The target was the CsbD-like domain-containing protein from Rhodoferax sp. TH121.

Target sequence: MKDAARYWALVESNWKQLAGQAKAQWGKFTDEELTAIAGRREQFMGKLQEHYALSTLEVERQMAQWARKASEPWFKKPPEKDTPS

Starting antibody Fv, numbered sequentially along each chain: VH: QVQLVQSGAEVKKPGSSVKVSCKASGGTFSDFIYSWVRQAPGQGLEWMGGILPIFDTTNYAQKFQGRVTITADESTSTAYMELSSLRSEDTAVYYCARNVGEPDDSSSSSGGLGYIWGQGTTVTVSS VL: QSALTQPASVSASPGQSITISCTGTSSDVERYEYVSWYQQHPGKAPKLLIFDVSKRPSGVSHRFSGSKSGNTASLTISGLQAEDEADYYCASDDYKKGDVFGTGTKVTVL

In silico complex, binder last:
């Protein structure tokens, strides 16, 4: 099982590069909200539920699928960037 | 295309358990929601619960809480539903369903609870 | 936390249009942003017709359309055909309790 926490760790570490893609995916976010979230998974999830009125399972599904796609460039390389070291 | 193939019909005695399988083929498995829906003879559709395998996260209908267990095996791309303490009113066709139809669908669309459905599994509870 | 209410049956002649309503017992209209509709012929698995209120999956006829007003979603079948005779269910996501189905509507083509 791939660890979905690893996908989101890469998202958080690269948030400046990825926040614009998140806004394109979920257009109800403002730039101010995305900056304040700073890539933190739980804060992003809470705002996603607030904006879209989605169930917990569906919010988690959307986040996991997006984070995996956003992280693909890093996972197709050797995993030396998987955690800060 | 993605298909959901369920295990065969079961005849069970009251008080026993049944475990129905749902094998997904033709795509990725882990980041979709797999729901279980049942239908008693002549009755409507009843949602029992669902699982998101990538996080092993489940949600159960309150009616089935404590009797239903939904699991997934990523290595075989198979979801399972186990219903315990069977009664005659549990006689039904049990369906699995996956949300989102396309493997590369946008993550912003729910796709309904059942974009793709299994063929159904008949469970008969009789003494 | 209540089932979605649908009419028990609707009938019409070939070529006519029908509308099936799906109403929550709650007045929280935000919970109905993600309504789906399913068609079920006897002895077969349900088939998705409409998701996210009004979107059609690939391969579903344009005769099927969905809409929402307040806490009521509607499925419209235009140009009714004999093969449309089936049971129809709405479903929506109750974000606290999971998904819930409507009570079902039998459509009869006269």
């Amino acid at each position: 099982m791939k660890d979905a926490a690893r996908y989101w760790a890469l998202v958080e570490s690269n948030w400046k590069q990825l926040a614009g893609q998140a806004k394109a995916q979920w257009g109800k976010f403002t730039d101010e909200e995305l900056t304040a979230i700073a890539g933190r998974r739980e804060q992003f999830m809470g705002k996603l539920q607030e904006h879209y009125a989605l169930s917990t399972l569906e919010v988690e599904r959307q986040m996991a699928q997006w984070a995996r796609k956003a992280s693909e460039p890093w996972f197709k390389k050797p995993p030396e960037k998987d955690t800060p070291s | 295309q993605v298909q959901l193939v369920q295990s065969g019909a079961e005849v069970k005695k009251p008080g026993s358990s049944v475990k129905v399988s749902c094998k997904a083929s033709g795509g990725t498995f882990s980041d979709f929601i797999y729901s279980w829906v049942r239908q008693a003879p002549g009755q409507g559709l009843e949602w029992m619960g669902g699982i998101l395998p990538i996080f092993d996260t489940t949600n159960y209908a309150q009616k089935f809480q404590g009797r239903v267990t939904i699991t997934a095996d990523e290595s075989t791309s198979t979801a399972y539903m186990e219903l315990s303490s069977l009664r005659s009113e549990d006689t039904a066709v049990y369906y699995c369903a996956r949300n989102v139809g396309e493997p590369d669908d946008s993550s912003s669309s729910s796709g309904g609870l059942g974009y793709i459905w299994g063929q159904g599994t008949t469970v008969t509870v009789s003494s | 936390q209540s089932a979605l209410t649908q009419p028990a049956s609707v009938s019409a002649s070939p070529g006519q249009s029908i509308t099936i309503s799906c109403t929550g017992t709650s007045s929280d209209v935000e919970r109905y942003e993600y309504v789906s509709w399913y068609q079920q012929h006897p002895g077969k698995a349900p088939k998705l017709l409409i998701f996210d209120v009004s979107k059609r999956p690939s391969g579903v006829s344009h005769r099927f359309s969905g809409s929402k007003s307040g806490n009521t979603a509607s499925l419209t079948i235009s140009g009714l055909q004999a093969e449309d005779e089936a049971d129809y269910y709405c479903a929506s996501d109750d974000y606290k309790k999971g998904d819930v189905f409507g009570t079902g509507t039998k459509v009869t083509v006269l």

All structures and binding outcomes described here were computed, and none was measured.

The first mutant carried heavy-chain p.Asp31Trp in CDR-H1, where the aspartate lay against target Gln65 and formed a salt bridge with Arg68. The mutation was predicted to improve binding and was kept. Tryptophan rested against target Ala4, Tyr7, Ala64 and Arg68, with a backbone hydrogen bond to Gln65. Covering this partly nonpolar helical surface was probably worth more than the salt bridge.

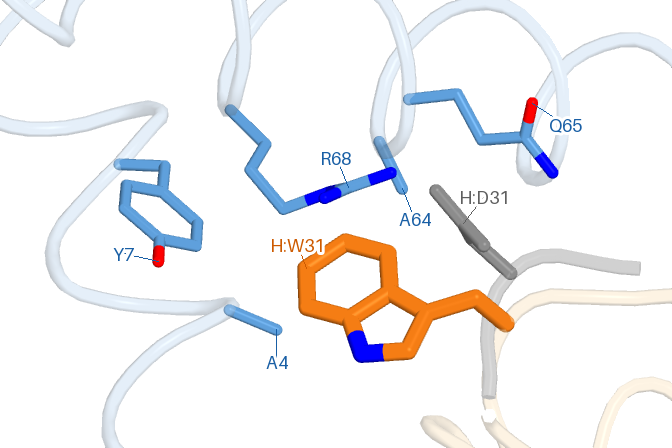
Heavy-chain p.Asp31Trp with target Ala4, Tyr7, Ala64, Gln65 and Arg68, showing the old side chain in gray, the new in orange and the target residues in blue. In every panel, a dashed line is a polar contact in that particular model; the description keeps to bonds found in a majority of the models.

Heavy-chain p.Ser109Gly altered a CDR-H3 serine that had a backbone hydrogen bond with target Arg61. Predicted affinity was about level with the best design so far, and the mutation was not kept. Glycine only grazed Arg61, suggesting that the bond mattered little.

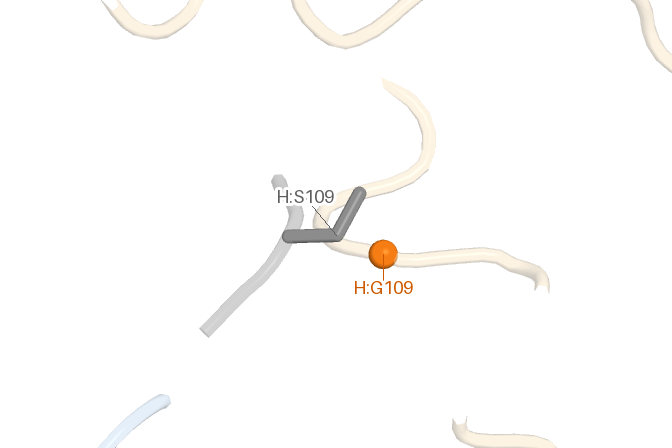
Heavy-chain p.Ser109Gly, with no target residue near enough to draw.

In CDR-H2, heavy-chain p.Thr58Trp replaced a threonine that just brushed target Leu57. This mutant was a poorer predicted binder and was dropped. Tryptophan came no further into contact, so its bulk apparently bought nothing, although the contacts did not explain the decline.

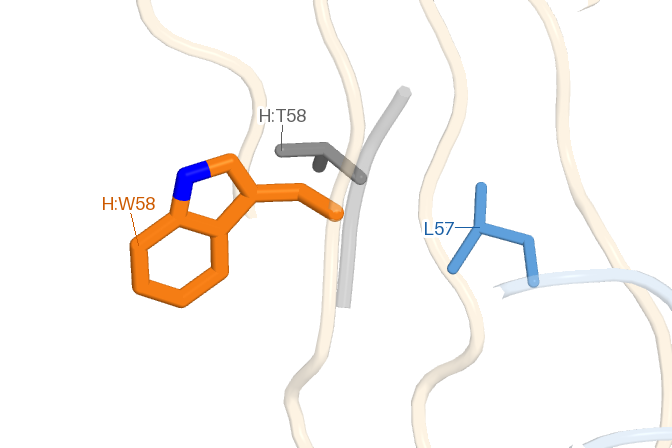
Heavy-chain p.Thr58Trp with target Leu57.

Heavy-chain p.Val100Leu lengthened a CDR-H3 side chain in marginal contact with target Arg61. Predicted affinity was higher, making this the best design so far. Leucine had no lasting target contact, but heavy-chain Gly111 gained a backbone hydrogen bond to target Gln62, while heavy-chain Asn99 and Ser107 lost hydrogen bonds to target Glu58 and Gln25, respectively. The benefit may have come indirectly, through the shape of the loop.

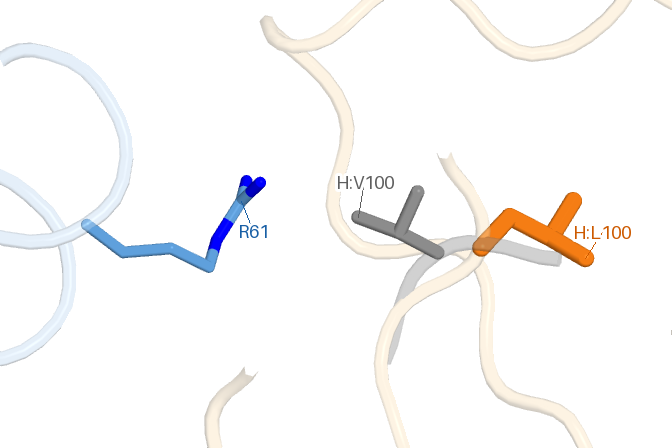
Heavy-chain p.Val100Leu with target Arg61.

The reversion heavy-chain p.Trp31Asp removed the ring lying across target Ala4, Tyr7, Ala64 and Arg68. It was predicted to impair binding severely, and tryptophan stayed. Aspartate recovered its salt bridge with Arg68 but none of the other contacts, and the antibody shifted on the target. The ring seemed to act as an anchor.

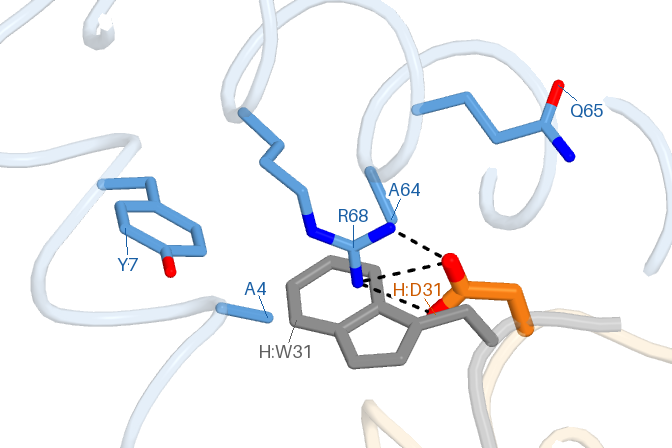
Heavy-chain p.Trp31Asp with target Ala4, Tyr7, Ala64, Gln65 and Arg68.

Heavy-chain p.Phe55Leu shrank a CDR-H2 residue that touched target Ala4, Glu60 and Ala64. Predicted binding was essentially unchanged, and phenylalanine was retained. Leucine held only the Glu60 contact, implying that an aromatic ring was dispensable here.

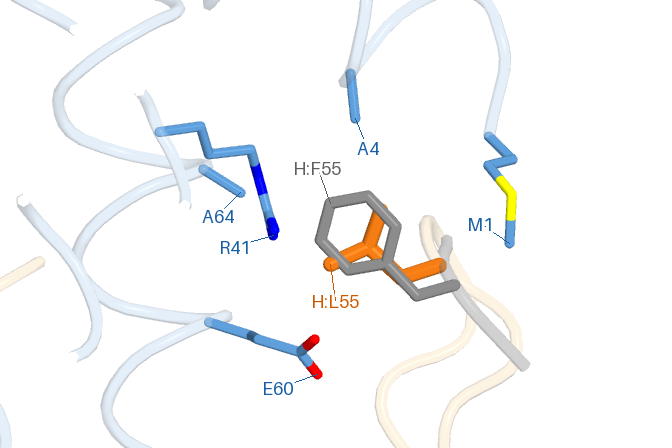
Heavy-chain p.Phe55Leu with target Met1, Ala4, Arg41, Glu60 and Ala64.

Heavy-chain p.Leu113Ile changed a CDR-H3 residue with no consistent target contact. Predicted affinity was lower, so leucine remained. Isoleucine also stayed clear of the target, but several contacts rearranged, and heavy-chain Gly111 lost its bond to target Gln62. Branching nearer the backbone may have disturbed the loop.

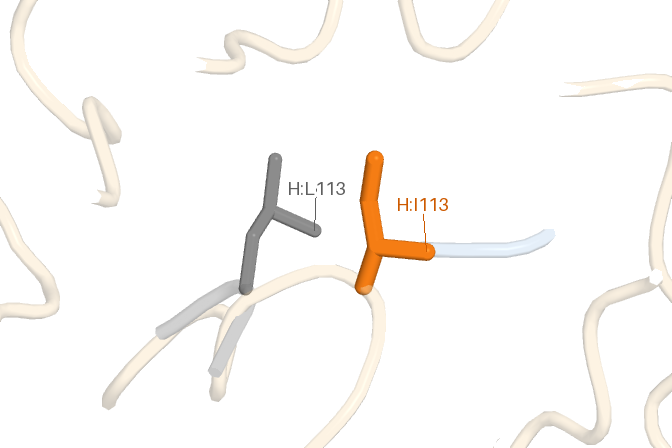
Heavy-chain p.Leu113Ile, with the old binder laid onto the new pose and no target residue near enough to draw.

One mutant combined light-chain p.Tyr34Phe and p.Tyr95Gly. Tyr34 in CDR-L1 had leaned on target Tyr52 and Leu54, while Tyr95 in CDR-L3 met target Gln49, Ala53 and Leu54 and shared a backbone hydrogen bond with Ala53. The pair was predicted to impair binding and was set aside. Phenylalanine preserved the contacts at position 34, whereas glycine kept only the backbone bond. Losing the ring at 95 was a plausible cause, but neither mutation was tested alone.

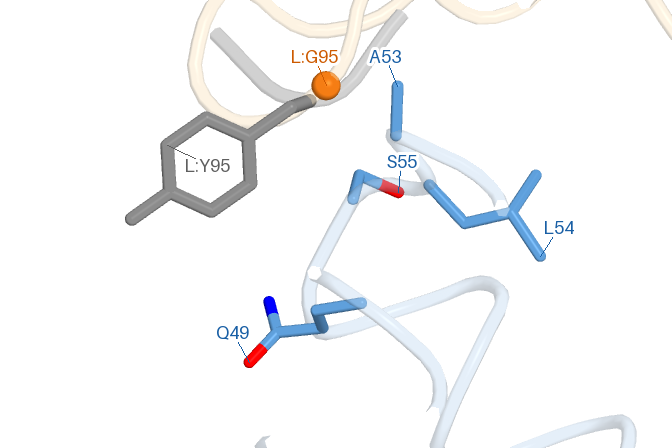
Light-chain p.Tyr95Gly with target Gln49, Ala53, Leu54 and Ser55.

Heavy-chain p.Thr57Phe replaced a CDR-H2 threonine that was hydrogen-bonded to target Glu60. The result was a poorer predicted binder and was not kept. Phenylalanine only skimmed target Leu57. With no hydroxyl to offer the carboxylate, it probably gave up a useful bond for very little packing.

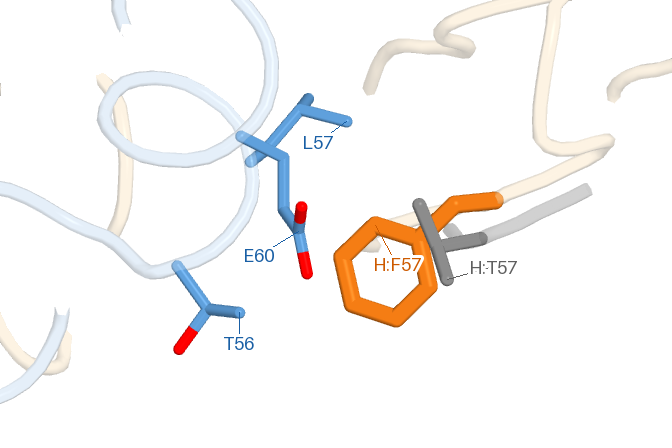
Heavy-chain p.Thr57Phe with target Thr56, Leu57 and Glu60.

Heavy-chain p.Gly50Phe and p.Phe55Leu were made together in CDR-H2, where Gly50 lightly touched target Leu57 and Phe55 met target Ala4, Glu60 and Ala64. Predicted affinity was far lower, and both were discarded. The complex could not be modelled reliably, leaving the new contacts unknown. Since p.Phe55Leu alone had been tolerated, suspicion fell on position 50, which may have lacked room for a ring.

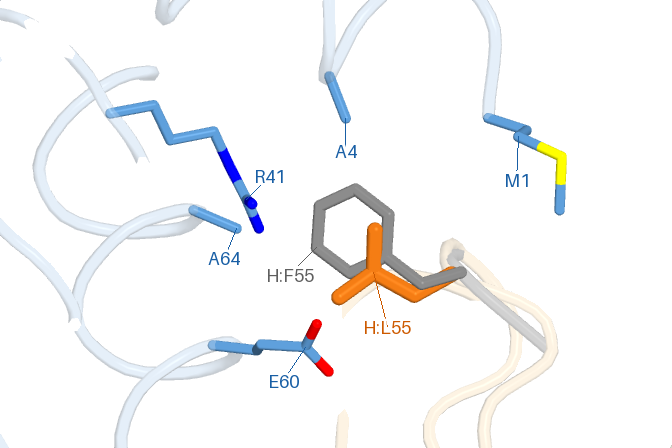
Heavy-chain p.Phe55Leu, with the mutant laid onto the earlier design's pose, beside target Met1, Ala4, Arg41, Glu60 and Ala64.

Heavy-chain p.Ser110Arg and p.Leu113Arg added positive charge to CDR-H3. Ser110 had a backbone hydrogen bond with target Arg61, and Leu113 had no stable contact. This mutant was a poorer predicted binder and was dropped. Arg110 reached target Trp26, Tyr52 and Gln62, while Arg113 formed a salt bridge with target Glu58 but sat close to target Arg61. Repulsion there may have outweighed the gains, though the two mutations could not be judged separately.

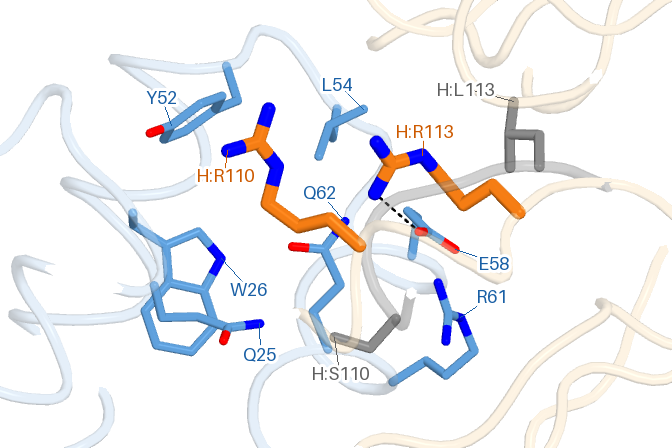
Heavy-chain p.Ser110Arg and p.Leu113Arg, with the old binder laid onto the new pose, beside target Gln25, Trp26, Tyr52, Leu54, Glu58, Arg61 and Gln62.

Heavy-chain p.Trp31Leu put an aliphatic side chain in place of the ring spanning target Ala4, Tyr7, Ala64 and Arg68. Predicted affinity was much lower, and tryptophan stayed. Leucine kept Ala64, Arg68 and the backbone bond to target Gln65, but missed Ala4 and Tyr7. Together with the aspartate result, this suggested that the site needed breadth as well as hydrophobicity.

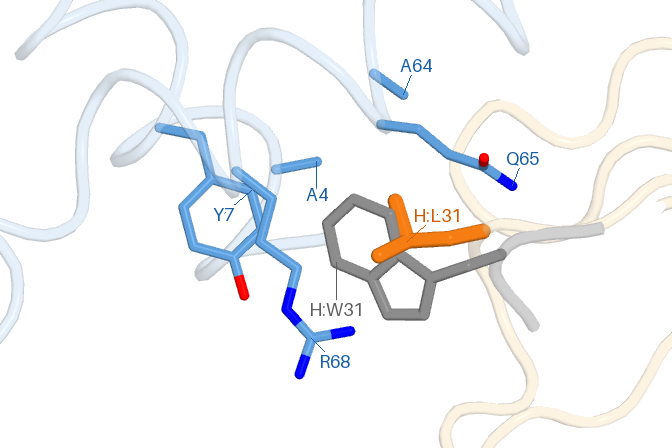
Heavy-chain p.Trp31Leu with target Ala4, Tyr7, Ala64, Gln65 and Arg68.

Heavy-chain p.Leu52Asp was paired with light-chain p.Glu33Tyr. The CDR-H2 leucine had nestled against target Leu57, Glu60 and Arg61, and the CDR-L1 glutamate had touched target Tyr52 and formed a salt bridge with Lys28. The combination was predicted to impair binding greatly and was abandoned. No dependable model of the complex emerged. A carboxylate beside target Leu57 and Glu60, the loss of the salt bridge, or both could have been responsible.

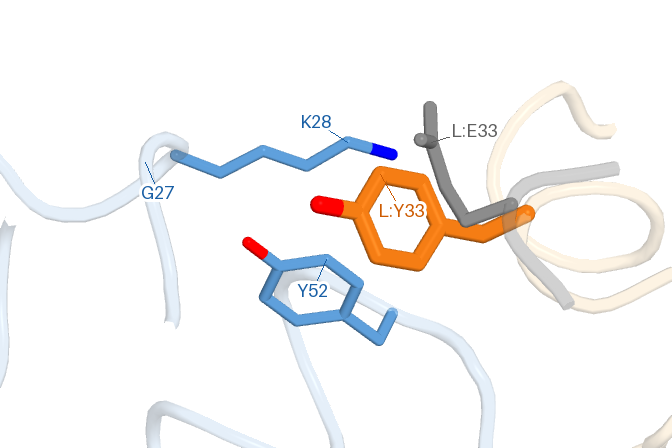
Light-chain p.Glu33Tyr, with the mutant laid onto the earlier design's pose, beside target Gly27, Lys28 and Tyr52.

Heavy-chain p.Ser109Gly and p.Ser110Val changed adjacent CDR-H3 serines. Ser109 by then had no regular target contact, while Ser110 had its backbone bond with target Arg61. This mutant was a better predicted binder and became the best design so far. Valine settled against target Gln25, Gln62, Gln65 and Trp66, and glycine only grazed Gln65 and Lys69. Heavy-chain Ser108 gained a hydrogen bond to target Gln25, and the backbone bond of heavy-chain Gly111 moved from target Gln62 to Gln65. Nonpolar packing by valine was a likely contributor, since glycine alone had made little difference in an earlier design, but the two may have cooperated.

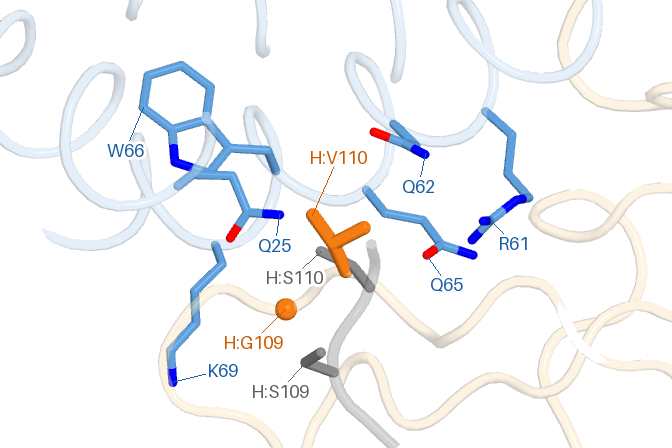
Heavy-chain p.Ser109Gly and p.Ser110Val with target Gln25, Arg61, Gln62, Gln65, Trp66 and Lys69.

Light-chain p.Lys97Gln removed the charge from a CDR-L3 residue with no persistent target contact. Predicted affinity was about the same, and lysine was retained. Glutamine did not engage the target either, which probably explained the indifference.

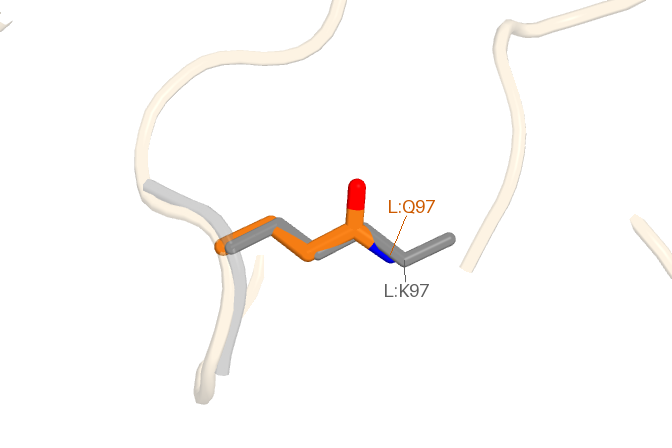
Light-chain p.Lys97Gln, with no target residue near enough to draw.

Light-chain p.Tyr34Val shortened the side chain resting on target Tyr52 and Leu54. The mutation was predicted to impair binding and was not kept. Valine lost Tyr52 and scarcely reached Leu54, so it was probably too small to cover this hydrophobic patch.

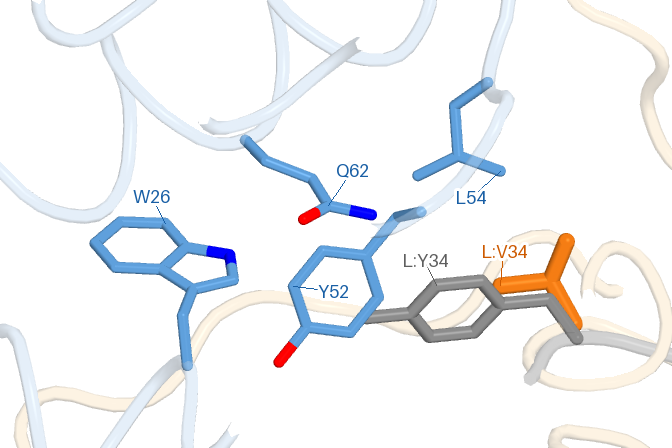
Light-chain p.Tyr34Val with target Trp26, Tyr52, Leu54 and Gln62.

Light-chain p.Gly98Glu added a charged side chain to CDR-L3, where glycine had faintly touched target Ser55. The mutant was a far poorer predicted binder and was discarded. Glutamate found no regular partner on the target, while heavy-chain Val110 lost target Gln65 and Trp66 and heavy-chain Gly111 lost its bond to Gln65. Glycine's small size or backbone freedom may have helped the loops sit together.

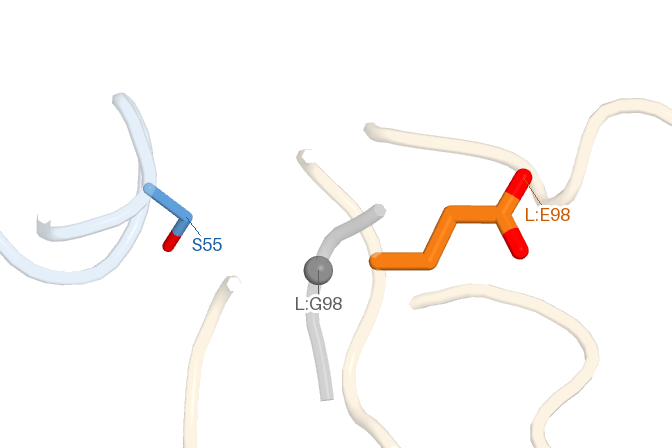
Light-chain p.Gly98Glu with target Ser55.

The best design overall carried heavy-chain p.Asp31Trp, p.Val100Leu, p.Ser109Gly and p.Ser110Val, with the light chain unchanged. It was a far better predicted binder than the starting antibody, and its interface was modelled with confidence.

Final sequence: VH: QVQLVQSGAEVKKPGSSVKVSCKASGGTFSWFIYSWVRQAPGQGLEWMGGILPIFDTTNYAQKFQGRVTITADESTSTAYMELSSLRSEDTAVYYCARNLGEPDDSSSGVGGLGYIWGQGTTVTVSS VL: QSALTQPASVSASPGQSITISCTGTSSDVERYEYVSWYQQHPGKAPKLLIFDVSKRPSGVSHRFSGSKSGNTASLTISGLQAEDEADYYCASDDYKKGDVFGTGTKVTVL

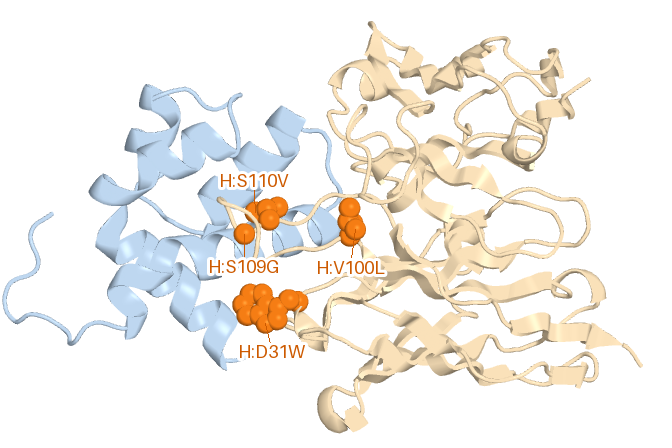
The whole final complex, with the target in pale blue, the binder in pale orange and the side chains that differ from the start as orange spheres.

The predictions favored, most clearly, a broad aromatic side chain at heavy-chain 31, spanning target Ala4, Tyr7, Ala64 and Arg68. In CDR-H3 they favored leucine at 100 and 113, and glycine at 109 with a compact nonpolar valine at 110 against target Gln25, Gln62, Gln65 and Trp66. Around target Leu57, Glu60 and Arg61, the preferred design kept hydrophobic heavy-chain Ile33 and Leu52 and a hydrogen-bonding threonine at 57, while heavy-chain 55 accepted phenylalanine or leucine. On the light chain, it kept aromatic rings at 34 and 95 over target Tyr52 to Leu54, Glu33 paired with target Lys28, and Asp93 bonded to target Ser55.

The predictions argued against smaller side chains at heavy-chain 31 or light-chain 34, bulky rings at heavy-chain 57, 58 and probably 50, and glutamate in place of light-chain Gly98. Less certainly, because they came from paired mutations, they also discouraged acidic residues near target Glu60 and basic ones near target Arg61.